Minibinder variants against D-alanyl carrier protein

The target was the D-alanyl carrier protein from Clostridiaceae.

Target sequence: MEEKVLSILEDICGTDEIKNDMDIDLFENGLLDSLGVIELIVDIEDNFNIKLEPTEVKREDISTPRKVIEYLSKRT

Starting binder sequence: SRARFEKHLSRLEEVFGEKFAEQILEHYAEHGGRPFTEEELEAFLEKNMPGITPENEREAFNIMLNSFNELLEVAEQ

Computed backbone of the complex, before any changes:
Amino acid sequence: MEEKVLSILEDICGTDEIKNDMDIDLFENGLLDSLGVIELIVDIEDNFNIKLEPTEVKREDISTPRKVIEYLSKRT
Amino acid sequence: SRARFEKHLSRLEEVFGEKFAEQILEHYAEHGGRPFTEEELEAFLEKNMPGITPENEREAFNIMLNSFNELLEVAEQ
């Protein structure tokens, strides 16, 4: 799961910096915008069959690669 | 580009539904790249998704508004 989530984030954010800094703030650094969040929701459902509702996904819960992985691990 | 626009529109349709995607197309056809306002989104949501308001679901409201306007910017490229 972790390796695939990092690959998804690298594709969406357009960088391979994700693997080198698991605590980088994706929003503060301009790596993820609102369309990127939508891409993440779709790609996570496609790859893990986990449905993420926009009303449930808070920015603070997905603001770093580590948080995204932790968020998803609670739903597996 | 046109490919990027269609990709993102399809994903927004998947997440927020057909009526949201239709609203983006109608807005662009009528108003071009003019930013969609909070008031316009509130009117859309009251009719189509009455559970989402700035007071109750700020995060979802912001994502919808911002993704709408980000897609308009893609269309203007």

All structures and effects on binding were computed, not measured, and may be mistaken.

1. The swaps I52->N and E70->N together scored far below the starting design. In the start, binder I52 rested on target T55, while binder E70 lay against target D33, S34 and L35 and hydrogen-bonded to the backbone of the last two. The variant could not be placed reliably on the target, and either swap may have been responsible.

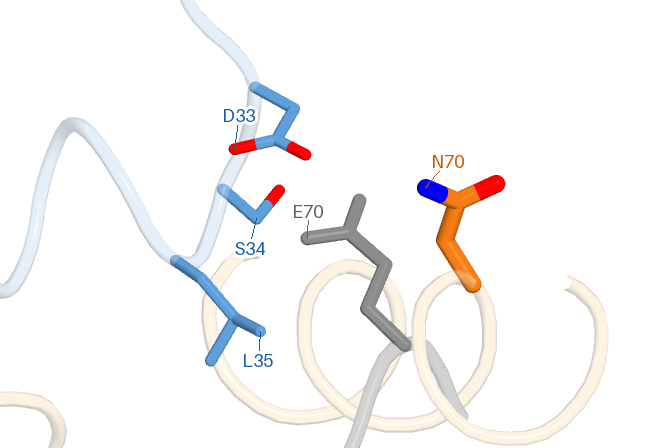
E70->N near target D33, S34 and L35, overlaid on the earlier design's pose, with the old side chain gray, the new one orange and target residues blue. Here and below, any dashes link polar atoms that lie close in one sampled model; the description keeps to bonds found in a majority of the models.

2. Pairing L12->W with E70->T was predicted to impair binding severely relative to the start. Binder L12 had nestled against target L35 and I38, and no dependable pose remained. Tryptophan may have been too bulky there, or threonine too short to reach the target backbone as E70 had.

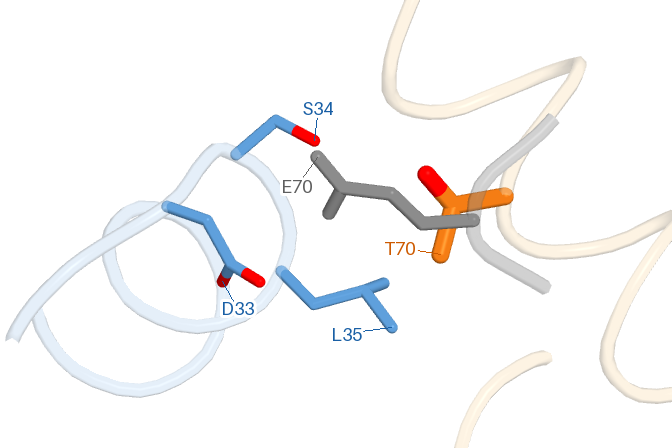
E70->T beside target D33, S34 and L35.

3. K7->H with E59->R was computed to be strongly unfavorable. Binder K7 had only grazed target E39, and binder E59 had grazed target V57 and R59. Such light contacts hardly explained the drop, and the new pose was uncertain, though an arginine near target R59 might have been repelled.

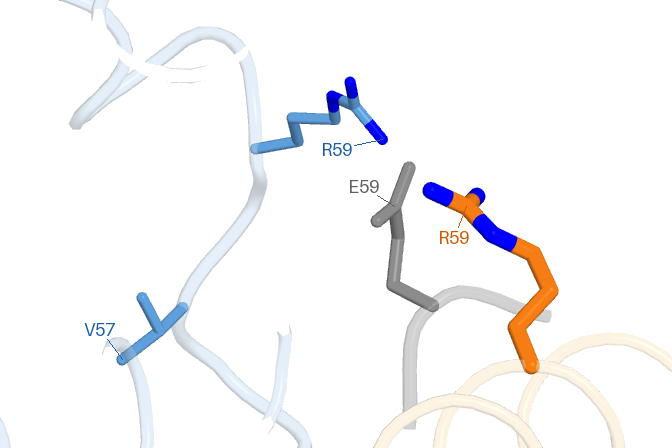
Binder E59->R near target V57 and R59, overlaid on the earlier design's pose.

4. E14->N alone came out behind the start in the prediction. Binder E14, on helix 1, had merely brushed target V42, and the variant had no trustworthy placement, so the contacts offered no explanation.

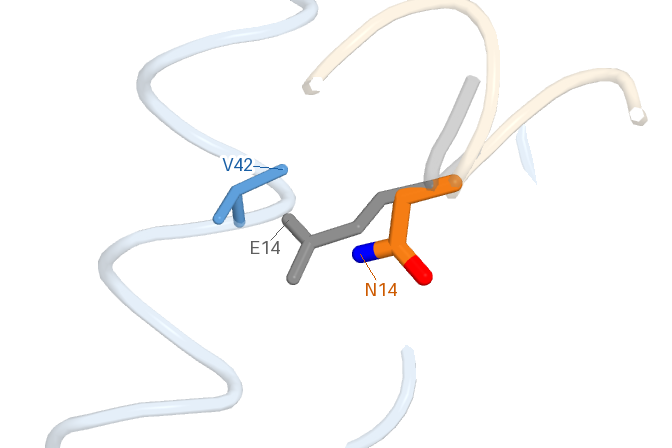
E14->N next to target V42.

5. R11->Q with E14->R was predicted to improve binding, and this variant became the current lead. Binder Q11 still lay against target E39 and V42 but gave up the arginine's salt bridges to E39 and D43. Binder R14 settled on target V42 and bridged to E45 and D46. Elsewhere, binder K7 gained a salt bridge to target E39 and binder E59 a hydrogen bond to the backbone of target R59, while binder H8 lost its hydrogen bond and I63 its packing. A positive charge one turn further along the helix plausibly suited this acidic patch, although neither swap was tested alone.

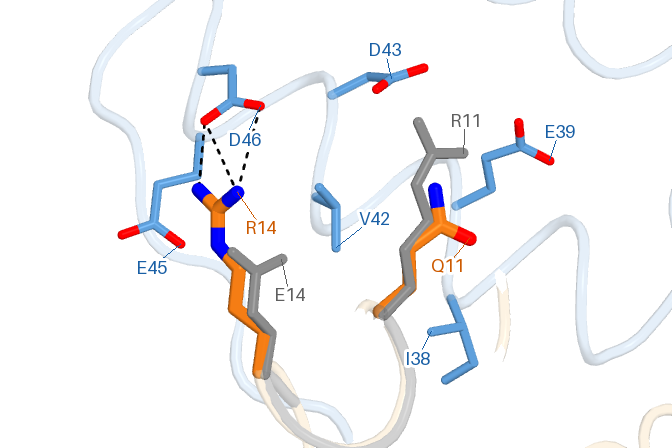
R11->Q and E14->R facing target E39, V42, D43, E45 and D46.

6. A variant carrying E59->Q and L71->Y scored far below the current lead. On helix 4, binder E59 had touched target K58 and bonded to the backbone of target R59, while binder L71 had skimmed target L35. With no reliable pose, crowding by the tyrosine was only one possible cause.

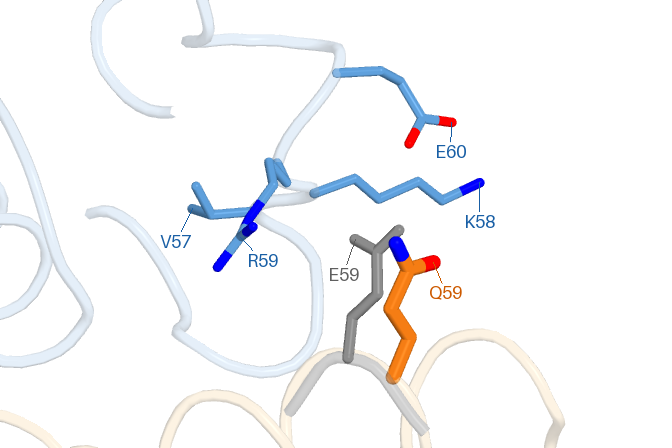
Binder E59->Q by target V57, K58, R59 and E60.

7. Q23->F with E59->N was predicted to be harmless but no gain, and was not kept. Binder position 23, on helix 2, made no lasting target contact with either side chain. Binder N59 hydrogen-bonded to the backbone of target P54 and V57 instead of R59, suggesting that a negative charge was not essential here.

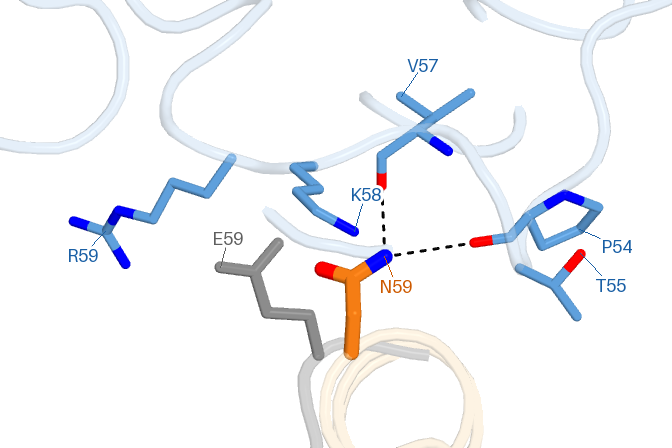
Binder E59->N among target P54, T55, V57, K58 and R59.

8. The single swap I63->L was computed to be favorable and joined the current lead. Binder I63, on helix 4, had only marginal contact with the target, whereas L63 fitted against target S34, V37 and I38. Leucine is the same size but branches further from the backbone, which probably let it reach this largely nonpolar patch. The gain came despite binder S67 losing contact with target L35.

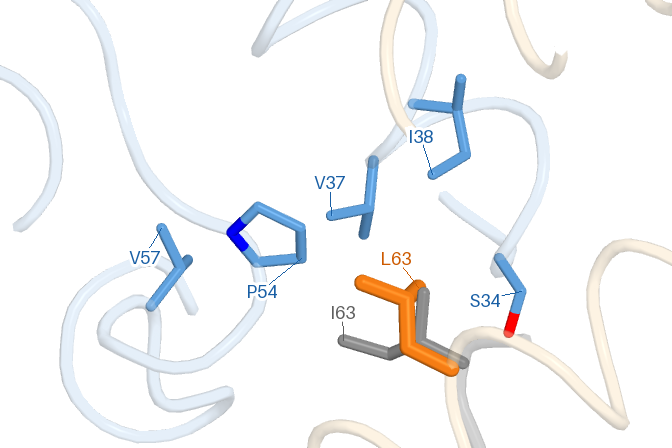
I63->L with target S34, V37, I38, P54 and V57.

9. H8->L together with E70->Y came out behind in the prediction. Binder H8 had leaned on target L35 and E39, but L8 scarcely reached L35. Binder Y70 kept contact with target L35 while losing the glutamate's backbone hydrogen bonds. New contacts elsewhere, including a hydrogen bond from binder N66 to target S34, apparently did not compensate.

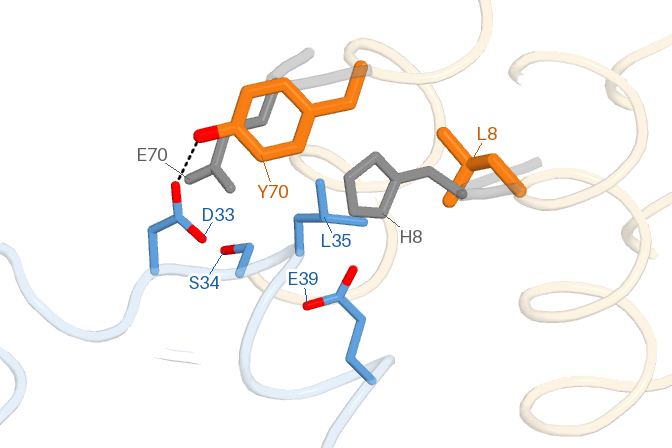
E70->Y and H8->L near target D33, S34, L35 and E39.

10. F16->D was predicted to be very harmful. Binder F16, on helix 1, had covered target I38 and P54, and the variant had no credible pose. A short, charged aspartate likely both removed that packing and resisted burial against a nonpolar surface.

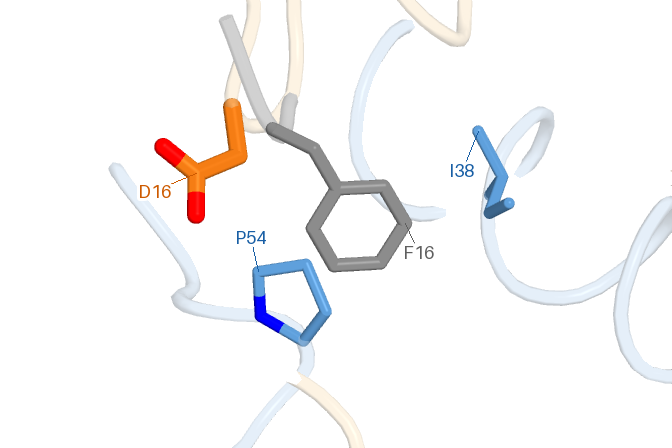
F16->D beside target I38 and P54.

11. F36->I scored above the current lead and was carried forward. This binder loop position had no stable target contact before or after. Binder E57 gained contact with target T55 as binder I52 lost it, and the links from binder K7 to target E39 and binder V15 to target I41 lapsed. These shifts did not explain the gain, which may have been indirect.

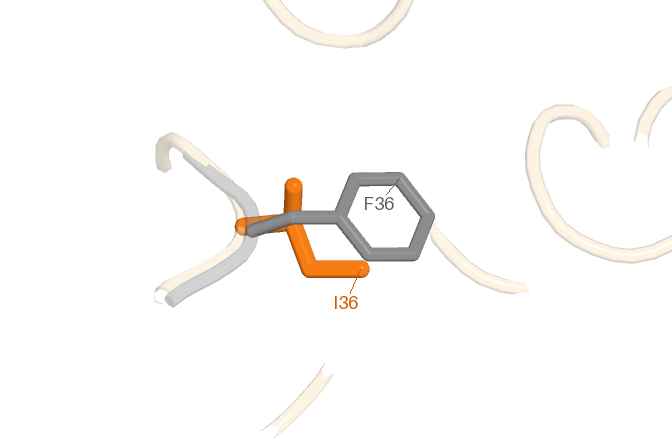
F36->I, with no target residue near enough to be drawn.

12. R14->V was predicted to impair binding. The valine only brushed target V42 and could not form the salt bridges to target E45 and D46, although binder V15 regained contact with target I41. This single swap supported the inference that the arginine's reach and charge were useful.

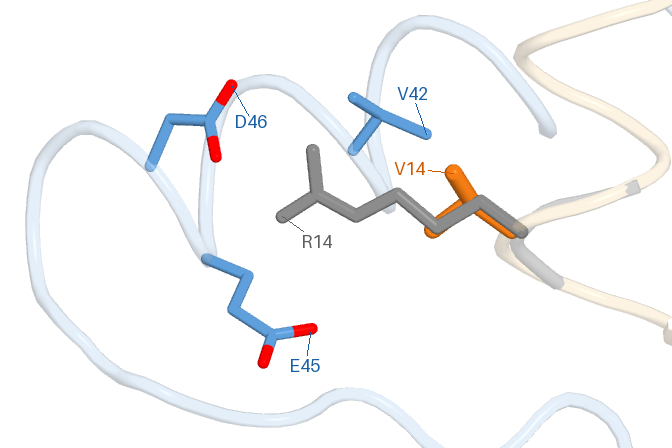
R14->V opposite target V42, E45 and D46.

13. F16->Y with E70->R scored about level with the current lead, which stayed unchanged. Binder Y16 covered target I38 and P54 as phenylalanine had. Binder R70 lost the backbone hydrogen bonds but replaced a like-charge pairing with a salt bridge to target D33, perhaps an even trade.

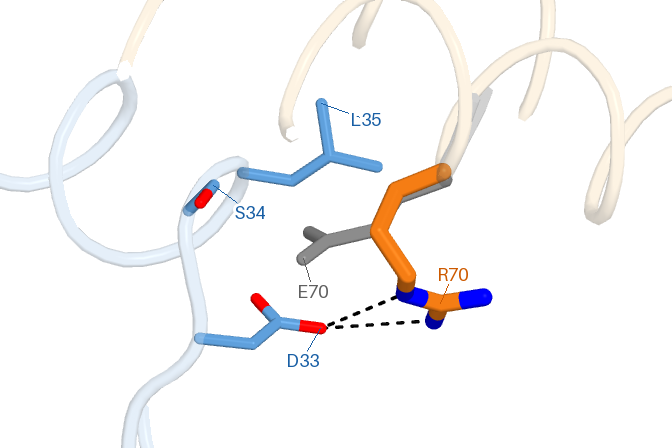
E70->R next to target D33, S34 and L35.

14. Combining L63->S with E70->R was computed to be highly unfavorable. Binder R70 again bridged to target D33, but S63 gave up the leucine's fit against target S34, V37 and I38, and binder E57, E59 and S67 also lost contacts. Since R70 had been tolerated alongside Y16, the small polar serine was the likelier cause, though it was not tested alone.

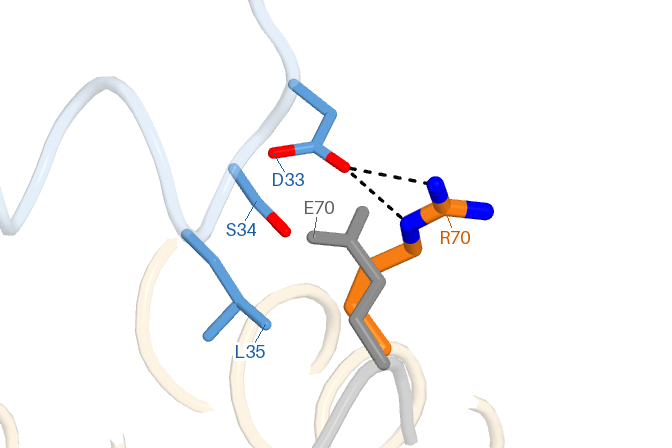
E70->R with target D33, S34 and L35.

15. Q11->Y with E59->Y scored below the current lead. Binder Y11 retained contact with target E39 and V42. Binder Y59 spread over target V57, K58 and R59 but lost the backbone hydrogen bond. Broader contact was thus no guarantee of improvement, and either ring may have fitted poorly.

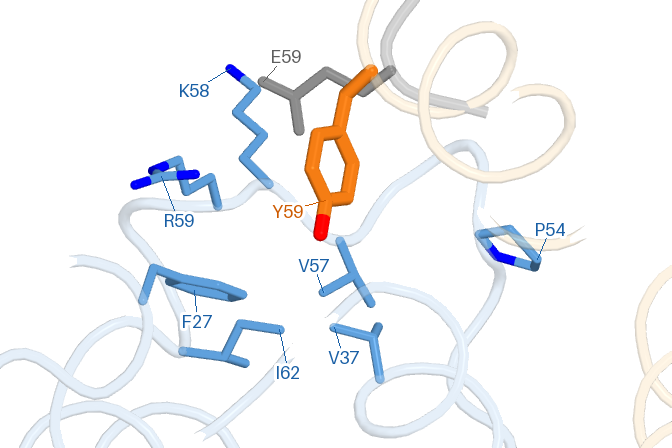
Binder E59->Y amid target residues including V57, K58 and R59.

16. L12->E came out far behind in the prediction. Binder L12 had pressed against target I38, and the variant could not be positioned with confidence. As at position 16, burying a carboxylate against this nonpolar residue was probably costly, especially on an acidic target.

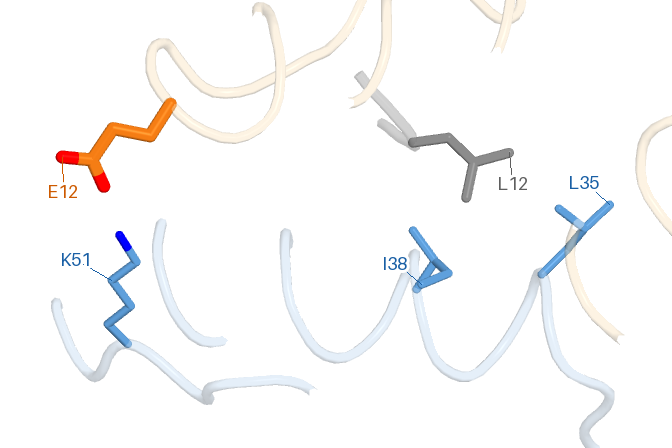
L12->E near target L35, I38 and K51, overlaid on the earlier design's pose.

17. H8->F with Q11->N was computed to be roughly neutral and was not adopted. Binder F8 still met target L35 and binder N11 still met target V42, but both let go of target E39. Those contacts with E39 therefore seemed dispensable.

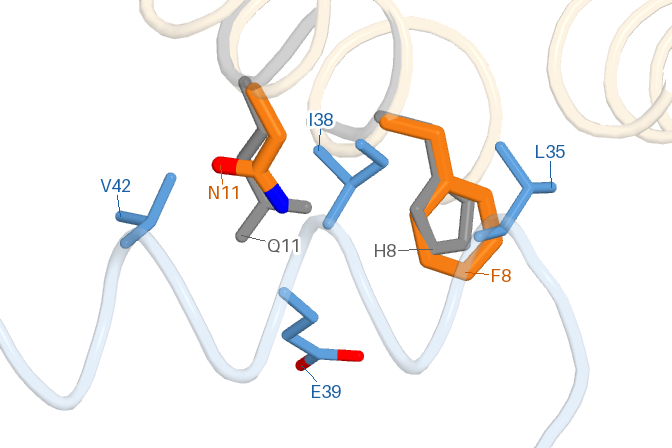
Q11->N and H8->F along target L35, I38, E39 and V42.

18. E59->D was predicted to be harmless, without displacing the current lead. The shorter aspartate only skimmed target V57, K58 and R59 and made no backbone hydrogen bond. That bond thus appeared to contribute little, making its loss a weak explanation for variants 6 and 15.

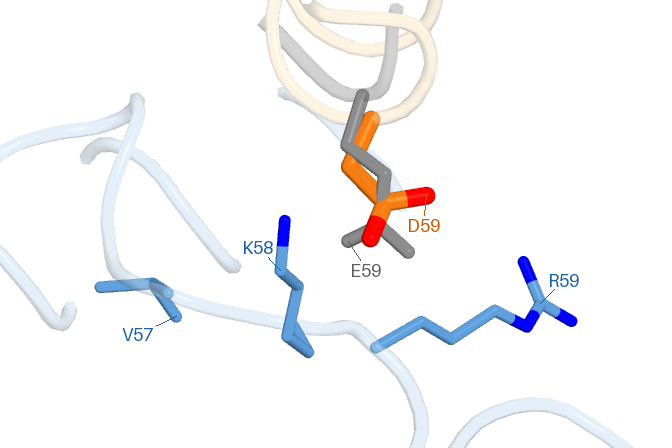
Binder E59->D beside target V57, K58 and R59.

19. L71->K scored far below the current lead. Binder L71 had only glancing contact with target L35, too little to explain the drop, and the variant lacked a reliable pose. The leucine may instead have supported the binder's own fold, which would also fit the result with tyrosine in variant 6.

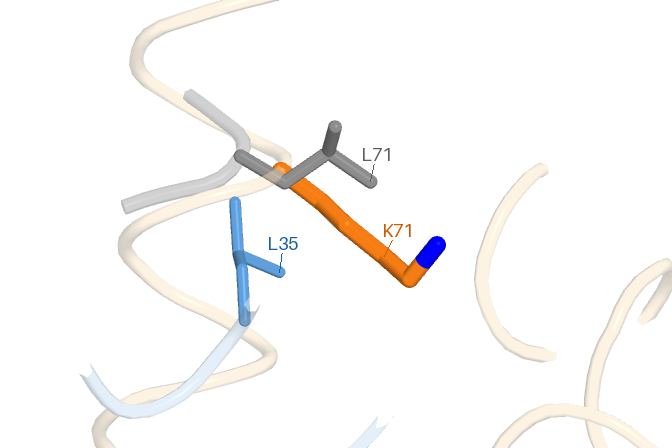
L71->K near target L35, overlaid on the earlier design's pose.

The best design overall was variant 11, carrying R11->Q, E14->R, F36->I and I63->L. It scored far above the start, and its interface was modelled with confidence.

Final binder sequence: SRARFEKHLSQLERVFGEKFAEQILEHYAEHGGRPITEEELEAFLEKNMPGITPENEREAFNLMLNSFNELLEVAEQ

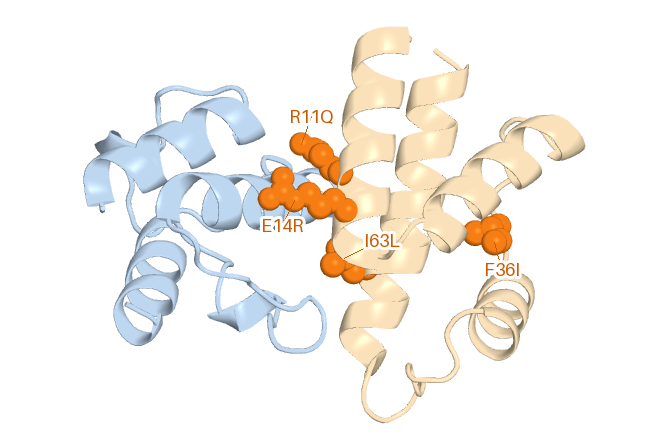
The final complex, with the target pale blue, the binder pale orange and side chains that differ from the start as orange spheres.

The predictions favored a nonpolar center around target I38: leucine at binder 12, an aromatic ring at 16 that joined V15 in reaching target P54, and leucine over isoleucine at binder 63. Beside this center, they favored arginine at binder 14, paired with target E45 and D46. At binder 70, the leading variants either bonded to the backbone of target S34 and L35 through glutamate or bridged to target D33 through arginine. Binder E57 and A60 on target T55, and binder S67 on target S34, also lined the interface but were never varied.

Binder positions 8, 11 and 59 were more permissive, accepting F8 with N11, and N59 or D59, although variants with arginine, glutamine or tyrosine at 59, each paired with another swap, fell behind. Binder I36 and L71 were preferred despite little or no target contact. The predictions argued most clearly against acidic residues at binder 12 or 16, lysine at 71 and short neutral side chains at 14, and less directly against a small polar residue at 63.